# Changing a nanobody against a DUF427 domain-containing protein

The target is a DUF427 domain-containing protein.

Target sequence: MPTASWNRAVIAQAADDDIKVVENNVYFPPSAVNQSYLQASSHQTTCPWKGTASYYNVVVDGKVNENAAWYYPQPFDAAKEIAGHVAFWRGIDVQS

Starting nanobody, numbered sequentially along the chain: EVQLVESGGGLVQPGGSLRLSCAASGFTSFKYTFIGWVRRAPGKGEELVARIIPLVDYTYYADSVKGRFTISADISKNTAYLQMNSLRVEDTAVYYCARITSDHHGQDTPDIWGQGTLVTVSS

Modelled complex:
């Protein structure tokens, strides 16, 4: 069962059929993410074929992993199936 | 398991052509995967030659091969191709097919490699 974990907390968990894998990154549907661990970030990046990514900080027990999650709120058409899905990096342990 | 199997290498004269193939298996989503070729030549280290996202034909080419090499993919066959034209002696290398993880933060990291296929260009 796919999970994203950090600092002993499960940040996201979903069934195999509910995740998407794009560029070998695991994208969790928003319903699978525990929003209490997320803090909005003003950071953004742009991908030529996916669109503009927005970011969250991941916060667990007062510890902050800055910009450790990203998502595409309005992706370009080729990436529309991951709209709103959340991916993790920066030491977040993603098991799938 | 994820596997990449290259074919099509060999000996060719300068100005000649070769077509490399990379058959991928075990991928969850080949059409969304960066796949490409990295080459190693004596004294030159590794060079990312070309890569593609099959679904959208999103490509990159090293400056050293632009206009001579063309990367393509056939999603129905889970196969990527590198057409190498106007080959030069300096293209001599072992060519590895690779799956590339892009962390869209500016790092492209090959994480699954094929066994490599030797391309020798000599007169």
């Amino acid at each position: 069962m796919p999970t994203a974990s950090w600092n002993r907390a499960v940040i996201a968990q979903a069934a195999d059929d509910d995740i998407k894998v794009v560029e070998n990154n695991v994208y969790f549907p928003p319903s699978a993410v525990n929003q209490s661990y997320l803090q909005a970030s003003s950071h953004q990046t742009t991908c030529p074929w996916k669109g503009t990514a927005s970011y969250y900080n991941v916060v667990v027990d007062g510890k902050v992993n800055e910009n450790a999650a990203w998502y595409y709120p309005q992706p370009f058409d080729a990436a529309k199936e991951i709209a709103g899905h959340v991916a993790f990096w920066r030491g977040i342990d993603v098991q799938s | 398991e994820v596997q990449l199997v290259e074919s099509g290498g060999g000996l060719v004269q300068p100005g000649g052509s070769l077509r490399l193939s990379c058959a991928a298996s075990g991928f969850t989503s080949f059409k969304y995967t960066f796949i490409g070729w990295v080459r190693r030549a004596p004294g030159k280290g590794e060079e990312l030659v070309a890569r593609i996202i099959p679904l959208v034909d999103y490509t990159y080419y090293a400056d050293s091969v632009k206009g001579r090499f063309t990367i393509s993919a056939d999603i129905s066959k889970n196969t990527a191709y590198l057409q190498m034209n106007s080959l030069r002696v300096e293209d001599t290398a072992v060519y590895y097919c690779a799956r590339i993880t892009s962390d869209h933060h500016g790092q492209d990291t090959p994480d699954i490699w094929g066994q490599g296929t030797l391309v020798t260009v000599s007169s």

All structures and changes in binding described here are computed predictions, not laboratory measurements.

## 1. S102P

S102P, in the binder's CDR3 loop, lowers predicted affinity relative to the parent, the best design so far. Proline restricts the backbone, but neither this candidate nor the starting nanobody can be placed reliably on the target, so contacts offer no explanation.

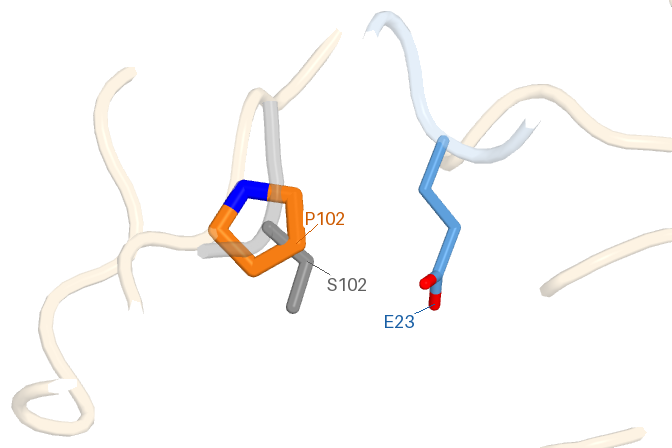
S102P near target Glu23, with the old side chain gray, the new one orange and the target's residues blue. Here and below, any dashes link polar atoms that lie close in one sampled model; the discussion ignores those that don't recur across predictions.

## 2. I53T/R99L/S102P

With I53T in CDR2 and R99L/S102P in CDR3, predicted affinity is again lower. The binder's placement remains uncertain, and the starting nanobody stays the parent.

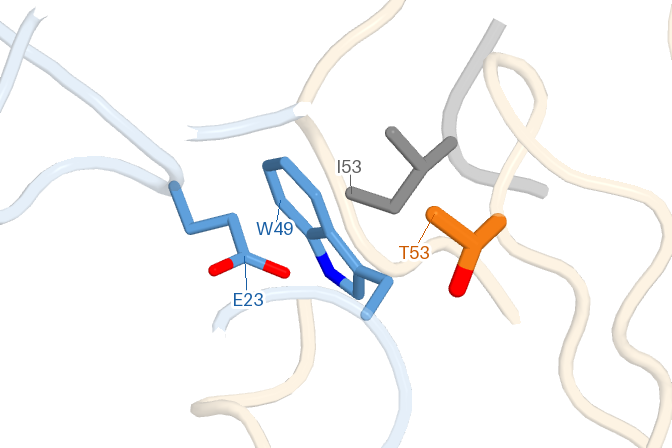
I53T with target Glu23 and Trp49.

## 3. Y32L/H105D/Q107D

Combining Y32L in CDR1 with H105D/Q107D in CDR3 also lowers predicted affinity. The binder loses an aromatic side chain from CDR1 and gains negative charge, but there is still no dependable complex to interpret.

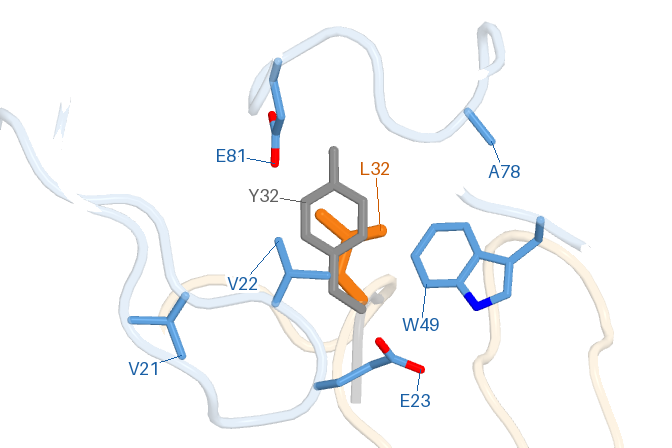
Y32L with target Val22, Glu23, Trp49 and Glu81.

## 4. V56Y/H104W/D111T

Predicted affinity is lower with V56Y in CDR2 and H104W/D111T in CDR3. Despite its added aromatic surface, this candidate finds no clear binding position, and the parent stands.

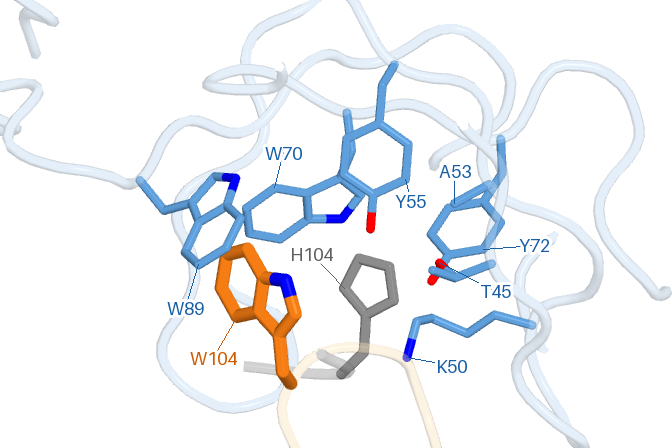
H104W with target Thr45, Tyr55, Trp70 and Trp89.

## 5. T28R

With T28R in CDR1, the modelled interface improves, and the binder takes up a well-defined position for the first time. Its Arg28 forms a salt bridge with target Asp16, hydrogen-bonds to that residue's backbone and rests against target Ile19 and Val21.

Arginine probably suits this site because it offers two things threonine lacks: a positive tip for the acid and a long stem for the hydrophobic neighbors. T28R is carried forward.

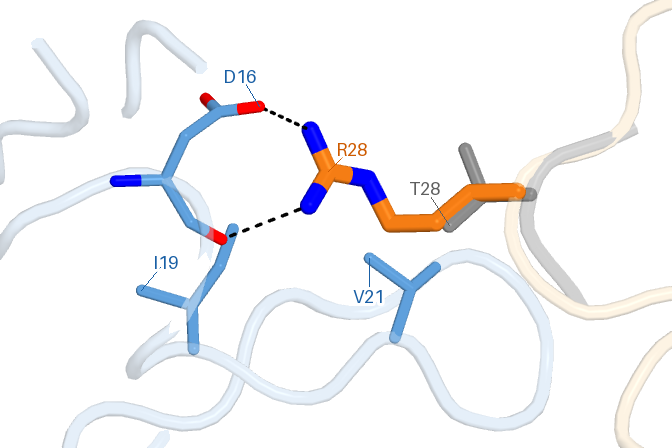
T28R with target Asp16, Ile19 and Val21.

## 6. Y32F/H104P

Y32F/H104P leaves predicted affinity about the same. Binder Phe32 loses tyrosine's hydrogen bond to target Glu81 but still touches Val22, Trp49 and Glu81 and keeps the backbone bond to Glu23.

Binder His104 hydrogen-bonds to target Thr45 and Tyr55 and touches Trp70. Its replacement, Pro104, bonds to Thr45 through the backbone and lies against Tyr55, Trp70 and Trp89. Extra packing may offset the lost hydrogen bonds. The parent is retained.

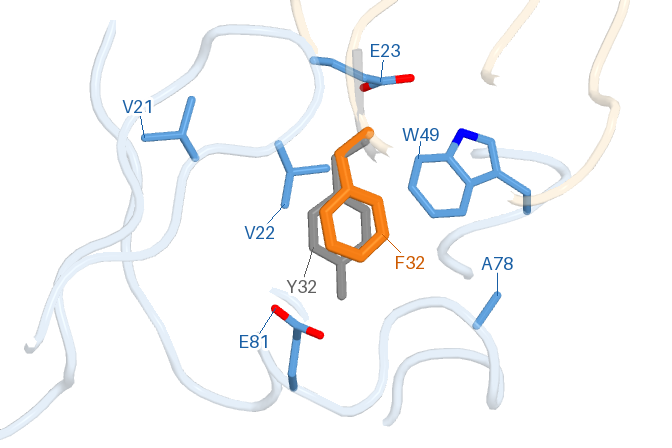
Y32F with target Val22, Glu23, Trp49 and Glu81.

## 7. S102A/H104P/H105D

The CDR3 changes S102A/H104P/H105D improve the modelled interface. Binder Ala102 keeps a backbone hydrogen bond to target Asn25 and adds contact with Glu23. Binder Pro104 trades histidine's hydrogen bonds for a seat against target Tyr55, Trp70 and Trp89, while binder Asp105 keeps contact with Trp89 but loses Tyr55.

Proline's ring often sits well on aromatic faces. However, H104P also appears in the neutral candidate 6, so it cannot take sole credit. All three changes enter the parent.

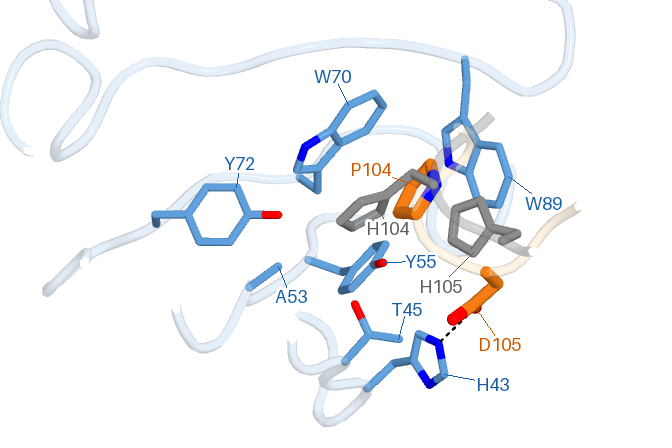
H104P/H105D with target Thr45, Tyr55, Trp70 and Trp89.

## 8. I53M/T101I

The modelled interface deteriorates sharply with I53M/T101I, and the binder no longer docks convincingly. In the parent, Ile53 touches target Glu23 and Trp49, and binder Thr101 hydrogen-bonds to target Asn24. Isoleucine has no hydroxyl for that bond, and the longer methionine may fit poorly. Either could be responsible, and both are dropped.

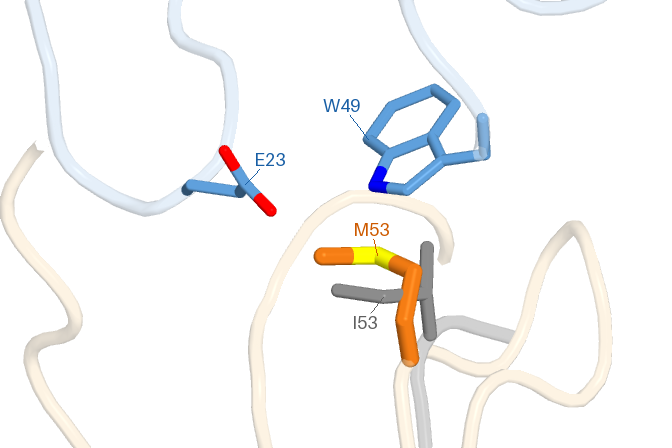
I53M with target Glu23 and Trp49.

## 9. D103F/Q107T

Predicted affinity is higher with D103F/Q107T in CDR3. Binder Phe103 touches target Trp89, as the aspartate does, while binder position 107 makes no lasting contact before or after. Elsewhere, binder Phe34 and Thr101 gain packing against target Glu23 and Asn24, respectively.

A phenyl ring is plausibly a better neighbor for tryptophan than a carboxylate, although neither change is tested alone. Both are kept.

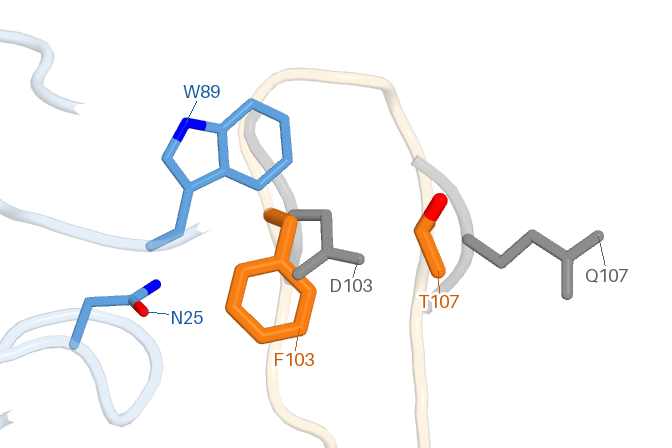
D103F/Q107T with target Asn25 and Trp89.

## 10. R28N/Y32N/V56W/F103L

R28N/Y32N/V56W/F103L, spanning all three loops, gives far lower predicted affinity and an uncertain placement. The binder gives up the arginine that reaches target Asp16 and the tyrosine that covers target Val22, Trp49 and Glu81. Its Val56, on target Trp49, and its Phe103, on target Trp89, are replaced too. With so much disturbed, no single cause can be assigned. The parent stands.

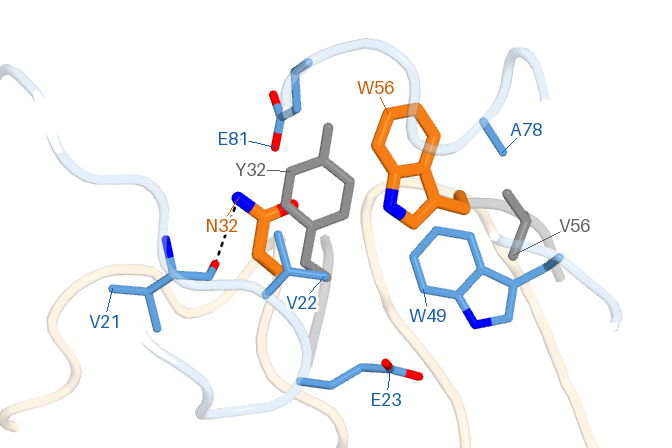
Y32N/V56W with target Val22, Glu23, Trp49 and Glu81.

## 11. V56W/Y58W/D111T

With V56W/Y58W/D111T, the modelled interface deteriorates greatly, leaving no trustworthy complex. In the parent's CDR2, Val56 and Tyr58 both meet target Trp49, and Tyr58 also meets target Pro48. Two tryptophans may overcrowd this patch, though removing binder Asp111, which hydrogen-bonds to target Asn24, could also matter. The candidate is discarded.

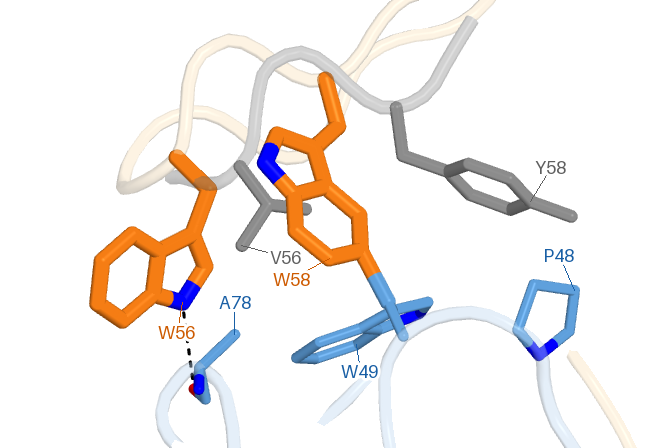
V56W/Y58W with target Pro48, Trp49 and Ala78.

## 12. F34L

F34L in CDR1 raises predicted affinity and joins the parent. Binder Phe34 touches target Glu23, whereas Leu34 has no persistent partner on the target. The contacts do not explain the gain, which might come indirectly from how the loops settle.

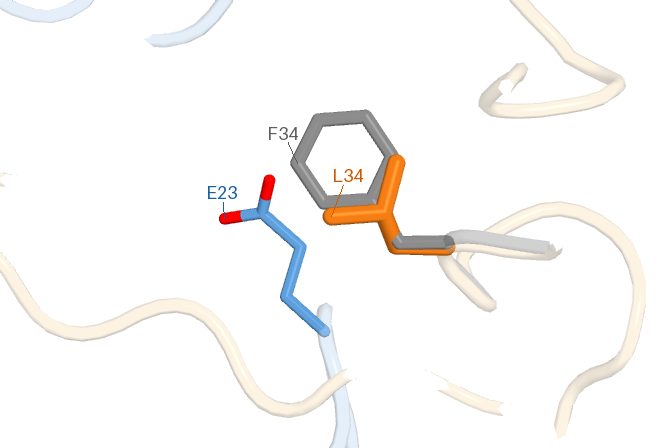
F34L with target Glu23.

## 13. Y32R/T101S/D105E/D111T

Predicted affinity is much lower for Y32R/T101S/D105E/D111T, although the binder stays docked. Its Arg32 forms a salt bridge with target Glu81 but loses Trp49 and a hydrogen bond to the Ala78 backbone. Binder Ser101 preserves the bond to target Asn24, which binder Thr111 now only grazes. Binder Glu105 gains target His43 and Thr45, while binder Ala102 and Pro104 lose target Glu23 and Trp89, respectively.

The new polar contacts apparently cannot make up for the lost packing and hydrogen bonds. None of these changes is kept.

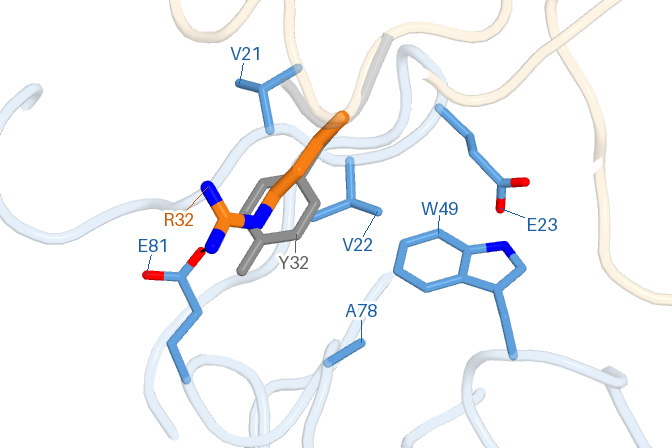
Y32R with target Val22, Trp49, Ala78 and Glu81.

## 14. Y32L/T33S/I53V/D108I

The modelled interface improves with Y32L/T33S/I53V/D108I, making this the new parent. Binder Leu32 keeps target Val22, Trp49 and the backbone bond to Glu23, while releasing Ala78 and Glu81. Binder Val53 retains isoleucine's contacts with target Glu23 and Trp49.

The binder's Ser33 now just brushes target Glu23, its position 108 in CDR3 still makes no stable contact, and its Pro104 gains a backbone hydrogen bond to target Thr45. These small shifts do not identify the helpful change.

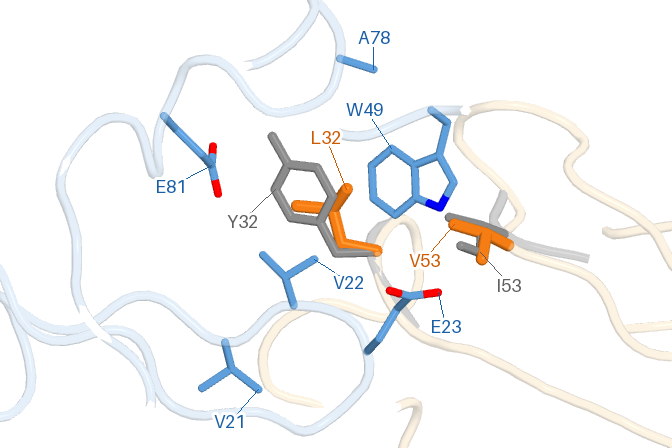
Y32L/I53V with target Val22, Glu23, Trp49 and Glu81.

## 15. L32F

L32F makes little difference to predicted affinity. Binder Phe32 preserves leucine's contacts and also reaches target Glu81, apparently without benefit. The parent keeps Leu32.

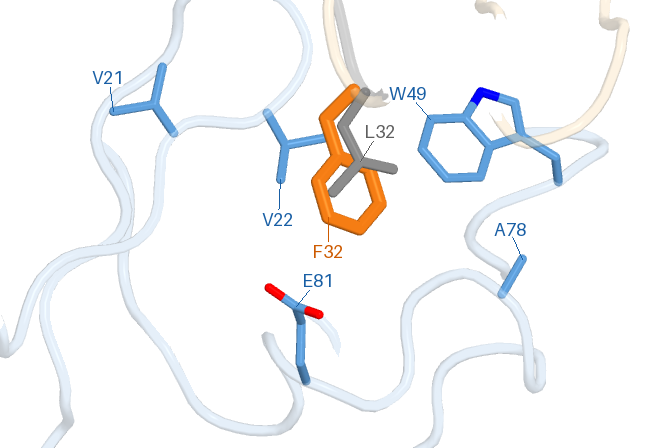
L32F with target Val22, Trp49 and Glu81.

## 16. L32Y

Predicted affinity is essentially unchanged by L32Y, so leucine stays. Binder Tyr32 restores the hydrogen bond to target Glu81, which therefore seems to add little. This reversal also suggests that candidate 14 owes its gain to something among T33S/I53V/D108I.

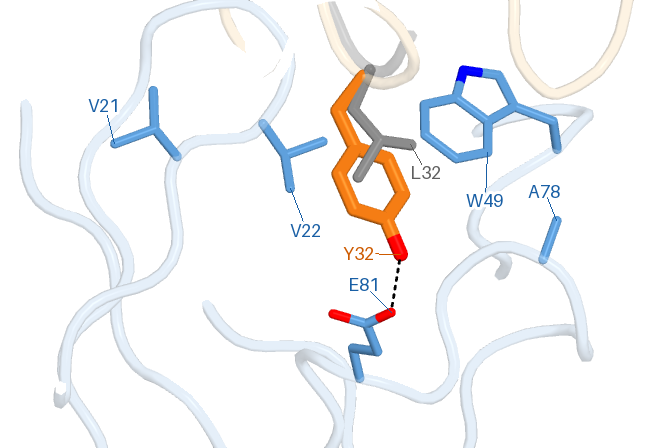
L32Y with target Val22, Trp49 and Glu81.

## What the predictions favor

Candidate 14 is the best overall, with a confidently modelled interface and far higher predicted affinity than the start. It carries T28R/Y32L/T33S/F34L/I53V/S102A/D103F/H104P/H105D/Q107T/D108I.

Final sequence: EVQLVESGGGLVQPGGSLRLSCAASGFRSFKLSLIGWVRRAPGKGEELVARIVPLVDYTYYADSVKGRFTISADISKNTAYLQMNSLRVEDTAVYYCARITAFPDGTITPDIWGQGTLVTVSS

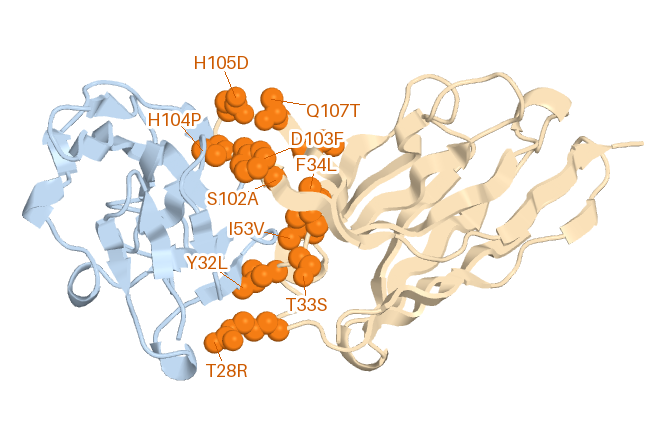
The final complex, with the target pale blue, the binder pale orange and side chains that differ from the start as orange spheres.

In CDR1, the predictions favor Arg28 facing target Asp16 and leucine over phenylalanine at 34, each supported by a single change. Binder position 32 accepts leucine, phenylalanine or tyrosine, all of which cover target Val22 and Trp49 and pair with the Glu23 backbone. In CDR2, the favored design sets compact Val53 and Val56, along with Tyr58, against target Trp49.

In CDR3, the favored combination puts Ala102 against target Glu23, nonpolar Phe103 and neighboring Asp105 against target Trp89, and Pro104 against the target's aromatic Tyr55, Trp70 and Trp89. The binder's polar Arg99, Thr101 and Asp111 hydrogen-bond to target Asn24.

The predictions disfavor candidates with asparagine or arginine at binder position 32, bulkier CDR2 residues around target Trp49, or side chains that give up hydrogen bonds to target Asn24. Because these changes appear only in combinations, each is an inferred risk.